# Antibody Fv substitutions against human RBM12

The starting design is an antibody Fv with no reliably predicted way of sitting on its target, human RNA-binding protein 12 (RBM12). All structures and binding changes described here are computed predictions, not experimental observations.

Starting design: VH: QVQLVQSGAEVKKPGASVKVSCKASGYTFTSYYMNWVRQAPRQGLEWMGMIQPSEGETRYAQKFKDRVTMTRDTSTSTVYMELSSLRSEDTAVYYCARSGWDTGDYYFDYWGQGTLVTVSS VL: DIVMTQTPLSLSVTPGQPASISCRSSESLLYTDDETYFYWYLHKPGQPPQLLIYLGSNRASGVPDRFSGSGSGTDFTLKISRVEAEDVGVYYCMQNVRLPYTFGGGTKVEIK

Target sequence: FCVYLKGLPFEAENKHVIDFFKKLDIVEDSIYIAYGPNGKATGEGFVEFRNEADYKAALCRHKQYMGNRFIQVHPITK

Predicted structure:
Amino acid sequence: FCVYLKGLPFEAENKHVIDFFKKLDIVEDSIYIAYGPNGKATGEGFVEFRNEADYKAALCRHKQYMGNRFIQVHPITK
Amino acid sequence: QVQLVQSGAEVKKPGASVKVSCKASGYTFTSYYMNWVRQAPRQGLEWMGMIQPSEGETRYAQKFKDRVTMTRDTSTSTVYMELSSLRSEDTAVYYCARSGWDTGDYYFDYWGQGTLVTVSS
Amino acid sequence: DIVMTQTPLSLSVTPGQPASISCRSSESLLYTDDETYFYWYLHKPGQPPQLLIYLGSNRASGVPDRFSGSGSGTDFTLKISRVEAEDVGVYYCMQNVRLPYTFGGGTKVEIK
């Protein structure tokens, strides 16, 4: 039950992902934030949910704000 | 039909507060952000902040964050913007404006008629 | 904050002639979904602002096809192919790629 994140703030950290998905049962050690070759965040990330209900709830947070940017939440198949 | 109806004009003294209302109808109130945008005389448009009516979460422009409070009443489909410690430069027309995310857009598709707030000593 | 700079500040146009308004942003308005979060509004006296162009180049519902938006990244242009009397007002560009939302300073369009 994984989602793909786009549009993350460049200063995003695991704690911001946890807060964005508060009240949902996330697998905290699954949080991944992508960085480019210059050490800057690319705006992409991944996170896993422990159950299908929280995964579906996470998809409903698509285009809600993390800090000053809205972020996209996309399903990962399989 | 989507409609946003604002409260009437106000005259205030410096240091006072003003609370402007915006009553929404014709759509699902809790499914859209409500924004406040103002225009001072001979000035451009300035975004002040927004509220998500379902949970009452607010986001304010840094310029206003210490003086503005946005609230809502879901039973009357009404949002409120309160601006405190008023100064003469707060004289402006204040608009509420709806924005959504459903189609991937956060643009202001419907606006209230505007509320003139005059701050004079 | 993203600064939006419009030129010209005002424009006096003979009816039936074209008009062109430019807006430059201090940062790219392209988002990770390959959309450009840029808009044009028209503010007529006594009315609230109305949306003309959304997401860079799309005409809003009910907007005549004489209005067209173009540009990408940081440079944007609104064109009116033949200005009519009803087009008088102040035109604003706006970005909402990130908070706070910011507007350009406005371009006043008049008929001469």
């Amino acid at each position: 039950f994984c989602v793909y994140l786009k549009g993350l703030p460049f200063e995003a950290e695991n704690k911001h992902v946890i807060d964005f998905f508060k009240k949902l049962d996330i697998v905290e050690d699954s949080i991944y934030i992508a960085y480019g070759p210059n050490g800057k965040a690319t705006g992409e990330g991944f996170v896993e949910f422990r159950n299908e209900a929280d995964y579906k709830a996470a998809l409903c947070r698509h285009k809600q704000y993390m800090g000053n940017r809205f972020i996209q939440v996309h399903p990962i198949t399989k | 039909q989507v409609q946003l109806v604002q409260s009437g004009a106000e005259v205030k003294k410096p240091g006072a507060s003003v609370k402007v209302s915006c009553k929404a109808s014709g759509y699902t109130f809790t499914s859209y952000y409500m924004n406040w945008v103002r225009q001072a005389p001979r000035q451009g448009l300035e975004w002040m902040g927004m509220i998500q009516p379902s949970e009452g979460e607010t986001r304010y422009a840094q310029k206003f964050k210490d003086r503005v409070t946005m609230t809502r009443d879901t039973s009357t489909s009404t949002v409120y913007m309160e601006l405190s410690s008023l100064r003469s430069e707060d004289t402006a027309v204040y608009y509420c404006a709806r924005s959504g995310w459903d189609t991937g857009d956060y643009y202001f598709d419907y606006w209230g008629q505007g509320t003139l707030v005059t701050v004079s000593s | 904050d993203i600064v939006m700079t419009q030129t010209p500040l005002s424009l006096s146009v003979t009816p039936g002639q074209p008009a062109s308004i430019s807006c430059r942003s201090s940062e790219s308005l392209l988002y990770t979904d390959d959309e450009t979060y840029f808009y044009w509004y028209l503010h007529k006296p006594g009315q609230p602002p109305q949306l003309l162009i959304y997401l860079g180049s799309n005409r809003a519902s009910g907007v005549p096809d004489r209005f067209s938006g173009s540009g990408s990244g940081t440079d944007f242009t609104l064109k009116i192919s033949r200005v009519e009397a009803e087009d008088v007002g102040v035109y604003y560009c706006m970005q909402n790629v990130r908070l706070p939302y910011t507007f350009g300073g406005g371009t006043k369009v008049e008929i001469k």

Binder residues carry H: for the heavy chain or L: for the light chain, and unprefixed residues belong to the target. Numbering is sequential along each chain, with no antibody numbering scheme. Each design is built from and compared with the parent sequence, meaning the best one so far.

## Design 1

Q: L:V97 lies in CDR-L3 and has no assignable contacts while the pose is uncertain. What does L:V97→L do?

A: It is predicted to make no real difference and is not kept. Leucine grazes N68 and F70, but these light contacts apparently add little.

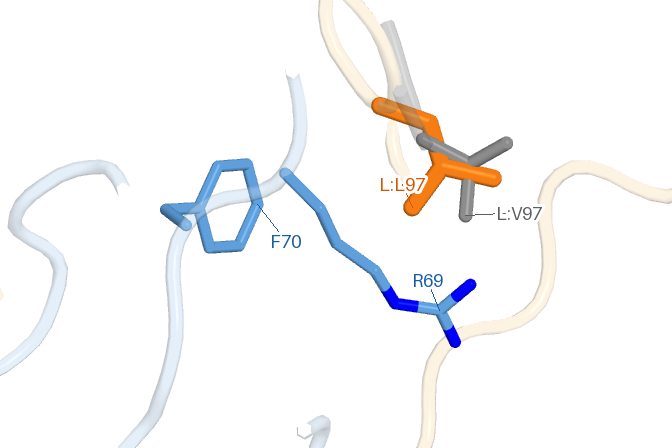
L:V97→L, with the old side chain in gray, the new one in orange, and target residues R69 and F70 in blue. In every panel, a dashed line is a polar contact in that particular model; the discussion ignores those that don't recur across predictions.

## Design 2

Q: L:Y31, in CDR-L1, also has no defined partners in the starting design. How does L:Y31→N fare?

A: The result is a predicted loss, so tyrosine stays. The pose remains uncertain, and contacts cannot explain the outcome. The aromatic ring may offer useful surface that a small amide lacks.

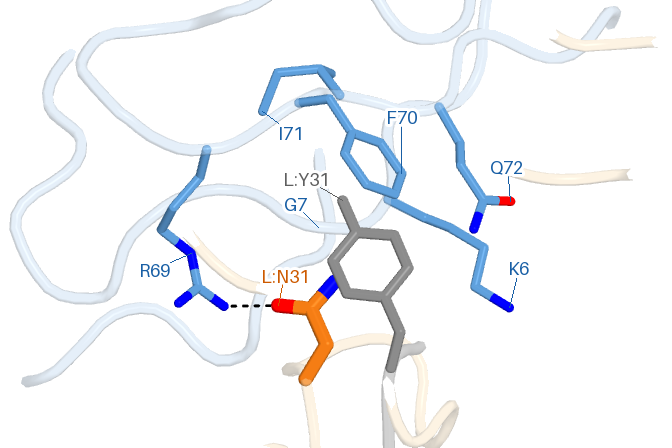
L:Y31→N, shown with target residues K6, G7 and R69 through Q72.

## Design 3

Q: Back in CDR-L3, L:V97 still has no reliable position against the target. What follows from L:V97→I?

A: A predicted gain follows, and this design becomes the parent sequence. The Fv now adopts a defined pose, with isoleucine brushing F70. Isoleucine adds a carbon while keeping valine's branch near the backbone, so its advantage over leucine may lie in shape.

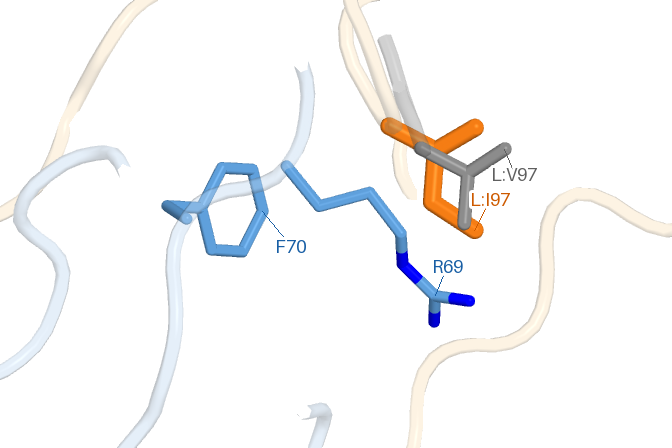
L:V97→I, shown with target residues R69 and F70.

## Design 4

Q: The neighboring L:N96 makes glancing contact with F70. What is the effect of L:N96→T?

A: The prediction is essentially unchanged, and asparagine stays. Threonine lightly contacts Y65 and F70, while H:Y33 and H:R59 stop resting against Y65. This exchange of polar side chains seems to rearrange contacts without net benefit.

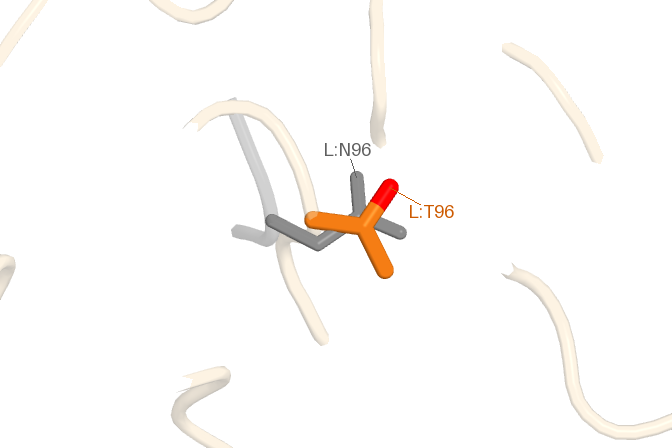
A close-up of L:N96→T.

## Design 5

Q: H:M50, in CDR-H2, lies against Y65. How does H:M50→F compare?

A: It is predicted to be harmless but offers no advantage, so methionine remains. Phenylalanine still meets Y65, and L:R98 settles against N68 and R69, but H:Y33 and H:R59 lose their packing with Y65. These changes may offset each other.

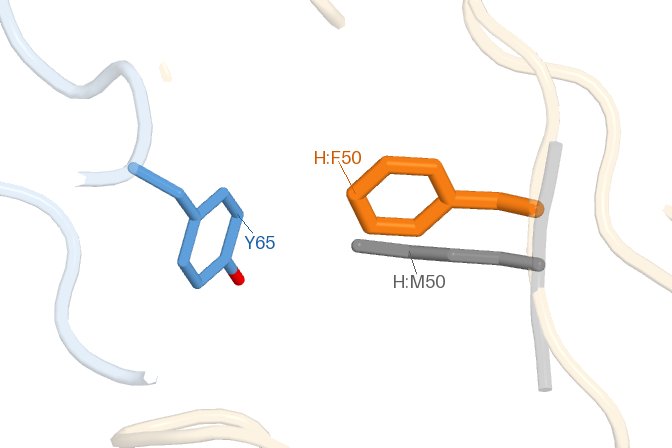
H:M50→F, shown with target residue Y65.

## Design 6

Q: L:N96→G removes the CDR-L3 side chain that skims F70. What happens?

A: Predicted binding stays about level, and the parent sequence stands. Glycine keeps a faint contact with F70. The L:L99 backbone gains a hydrogen bond to N68, while H:Y33 loses its packing with Y65. The asparagine side chain appears dispensable.

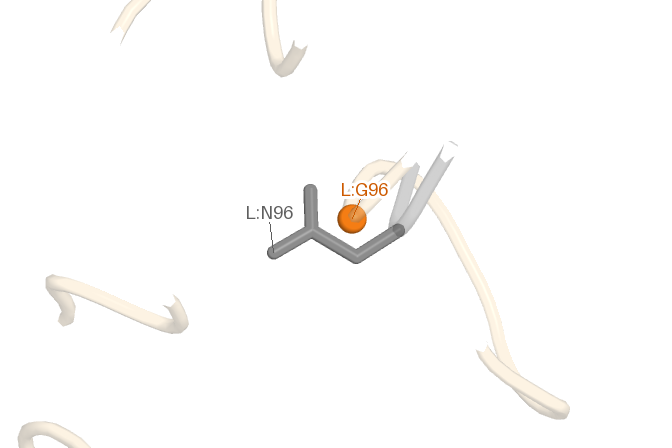
A close-up of L:N96→G.

## Design 7

Q: L:N96→S replaces the same amide, in light contact with F70, with a short hydroxyl-bearing side chain. What is the outcome?

A: It brings a large predicted gain and joins L:I97 in the parent sequence. Serine itself only grazes F70, but the backbone of H:W101 in CDR-H3 gains a hydrogen bond to Q64. The benefit is therefore probably indirect. A small polar group may help the loops settle in a way that glycine and the bulkier threonine and asparagine do not.

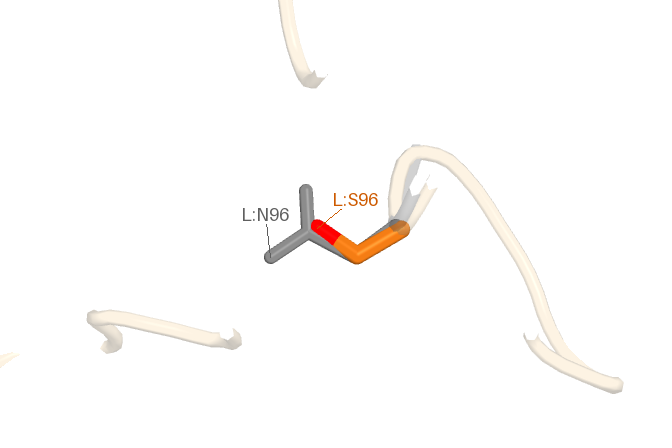
A close-up of L:N96→S.

## Design 8

Q: H:T103, in CDR-H3, just reaches K63. What does H:T103→R do?

A: It is predicted to be very harmful, and threonine is retained. Arginine makes only marginal contact with K63, and the H:G104 backbone loses its hydrogen bond to that lysine. L:R98 moves against N68 and close to the like-charged R69. Repulsion and the lost bond plausibly outweigh a new salt bridge between H:E55 and K23.

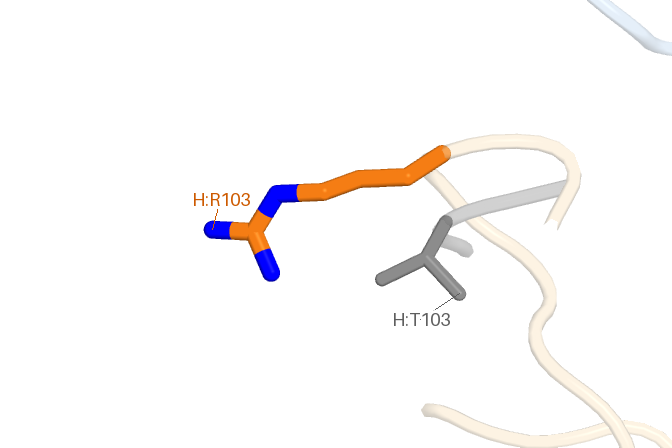
A close-up of H:T103→R.

## Design 9

Q: L:R98, in CDR-L3, has a slight contact with N68. How does the charge reversal L:R98→D fare?

A: It is predicted to be neutral and is not carried forward. Aspartate forms a salt bridge with R69, and both L:Y31 and L:I97 come to rest against that arginine. The contacts do not explain why this brings no benefit.

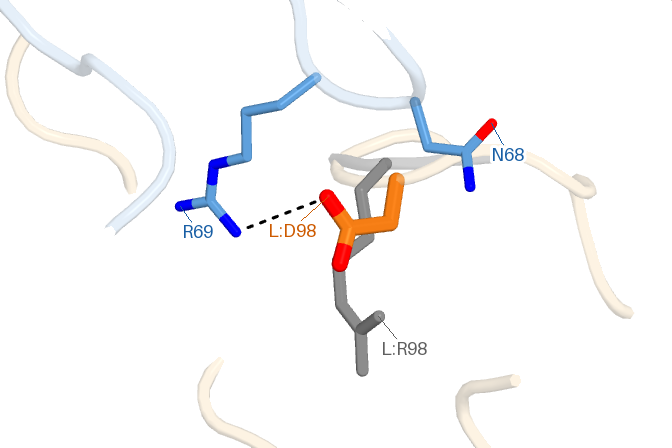
L:R98→D, shown with target residues N68 and R69.

## Design 10

Q: L:S96, in CDR-L3, lightly touches F70. What results from L:S96→L?

A: A large predicted loss results, so serine stays. Leucine skims Y65 and F70, but two CDR-H3 backbone hydrogen bonds disappear: H:W101 to Q64 and H:G104 to K63.

H:Q52 gains a hydrogen bond to Q64, H:E55 pairs with K23, and H:Y106 leans on K63, apparently without compensating. A bulky hydrophobic residue here probably disturbs how CDR-H3 meets the target.

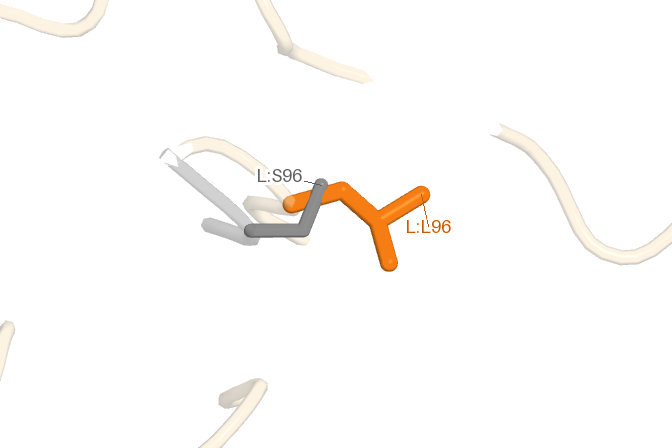
A close-up of L:S96→L.

## Design 11

Q: L:I97, in CDR-L3, brushes F70. What is the effect of L:I97→K?

A: The substitution is predicted to be strongly harmful and is dropped. The Fv can no longer be placed reliably on the target. A flexible, positive side chain is probably a poor match for a patch formed by aromatic F70 and positive R69.

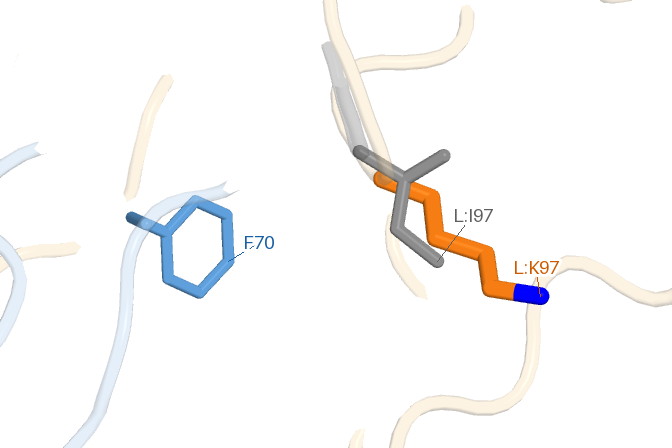
L:I97→K, shown with target residue F70.

## Design 12

Q: The parent sequence still has L:R98 in CDR-L3, grazing N68. What does L:R98→E do?

A: It is predicted to be helpful and enters the parent sequence alongside L:S96 and L:I97. Glutamate both forms a salt bridge with R69 and lies against it. Aspartate also made the bridge, so charge alone seems insufficient. Glutamate's extra methylene may supply the reach and packing that make the pairing worthwhile.

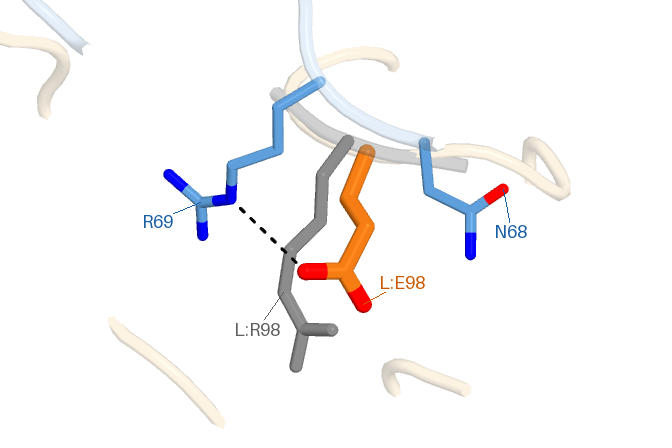
L:R98→E, shown with target residues N68 and R69.

## Design 13

Q: H:E55, in CDR-H2, forms a salt bridge with K23. How does H:E55→D compare?

A: It is predicted to be harmless, with no gain, so glutamate remains. The shorter aspartate has no lasting target contact. H:Y106 gains packing with K63, while L:T32 loses its packing with K6. The K23 bridge seems to contribute little, or its loss is offset.

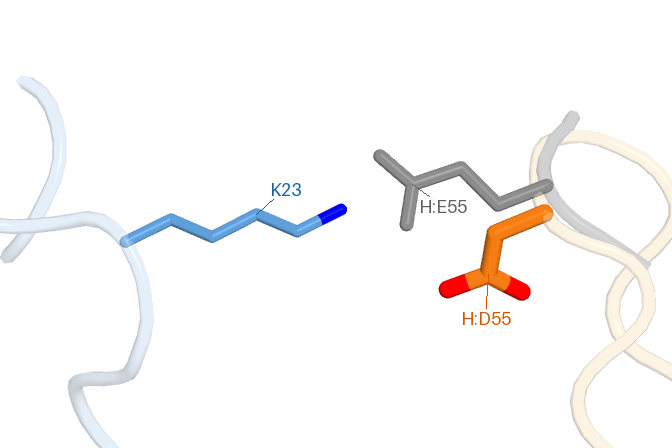
H:E55→D, shown with target residue K23.

## Design 14

Q: H:Y33, in CDR-H1, makes light contact with Q64 and Y65. What follows from H:Y33→V?

A: This gives a predicted loss, and tyrosine is kept. Valine makes no consistent contact with the target, and H:R59 loses its hydrogen bond to the Y65 backbone. Packing also disappears between L:Y31 and G7 and between L:T32 and K6. The ring may help orient the whole Fv despite its modest direct contact.

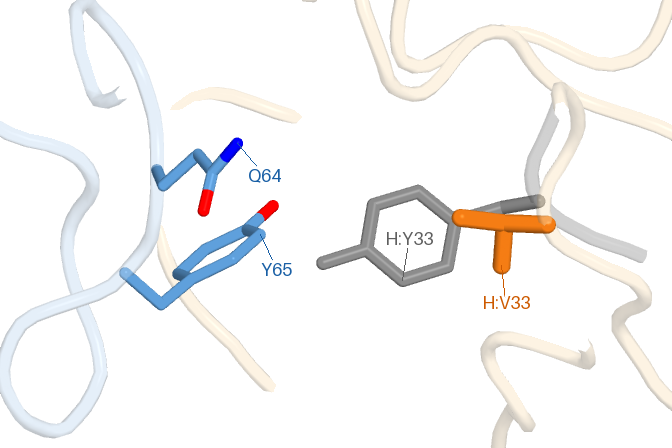
H:Y33→V, shown with target residues Q64 and Y65.

## The resulting design

The best design overall is design 12, carrying L:N96→S + L:V97→I + L:R98→E, all in CDR-L3. It shows a large predicted gain over the start and has a confidently modelled interface.

Final sequence: VH: QVQLVQSGAEVKKPGASVKVSCKASGYTFTSYYMNWVRQAPRQGLEWMGMIQPSEGETRYAQKFKDRVTMTRDTSTSTVYMELSSLRSEDTAVYYCARSGWDTGDYYFDYWGQGTLVTVSS VL: DIVMTQTPLSLSVTPGQPASISCRSSESLLYTDDETYFYWYLHKPGQPPQLLIYLGSNRASGVPDRFSGSGSGTDFTLKISRVEAEDVGVYYCMQSIELPYTFGGGTKVEIK

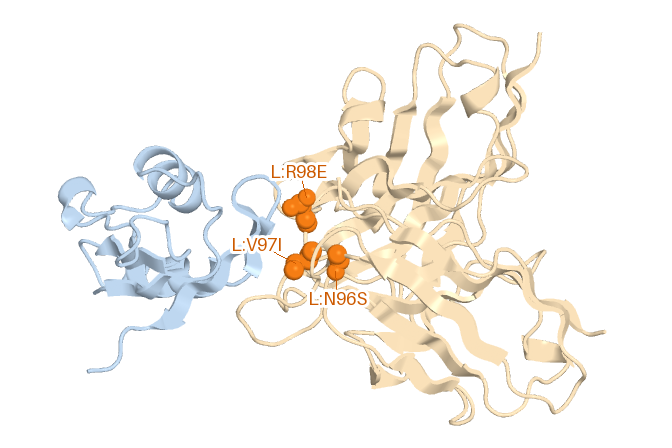
The whole final complex, with the target in pale blue, the binder in pale orange, and side chains that differ from the start as orange spheres.

## What this target wants from a binder

The modelled interface centers on the target's K63 to Q72 stretch, especially the rings of Y65 and F70. H:M50, H:R59, H:Y106 and L:L99 gather around Y65, which also forms a hydrogen bond with L:Y101. H:Y106, L:Y31 and L:Y37 cover F70. Nearby, L:Y31 rests on G7 and Q72, and L:T32 engages K6 and Q72.

Backbone hydrogen bonds add to this packing. The main chains of H:W101, H:G104 and L:L99 bond to Q64, K63 and N68, respectively, while H:R59 reaches the target backbone at Y65 and G67. Most of these binder positions are not varied here, so their roles rest on the model alone.

The predictions favor small, polar serine at L:96, hydrophobic, beta-branched isoleucine at L:97, and glutamate at L:98, long enough to both pair and pack with R69. They also favor keeping L:Y31 and H:Y33, while tolerating phenylalanine at H:50 and aspartate at H:55.

They disfavor positive side chains at H:103 and L:97, which face a surface rich in lysine and arginine, and a bulky residue such as leucine at L:96. Across these designs, preserving the CDR-H3 backbone hydrogen bonds appears to matter more to predicted binding than adding a salt bridge to K23.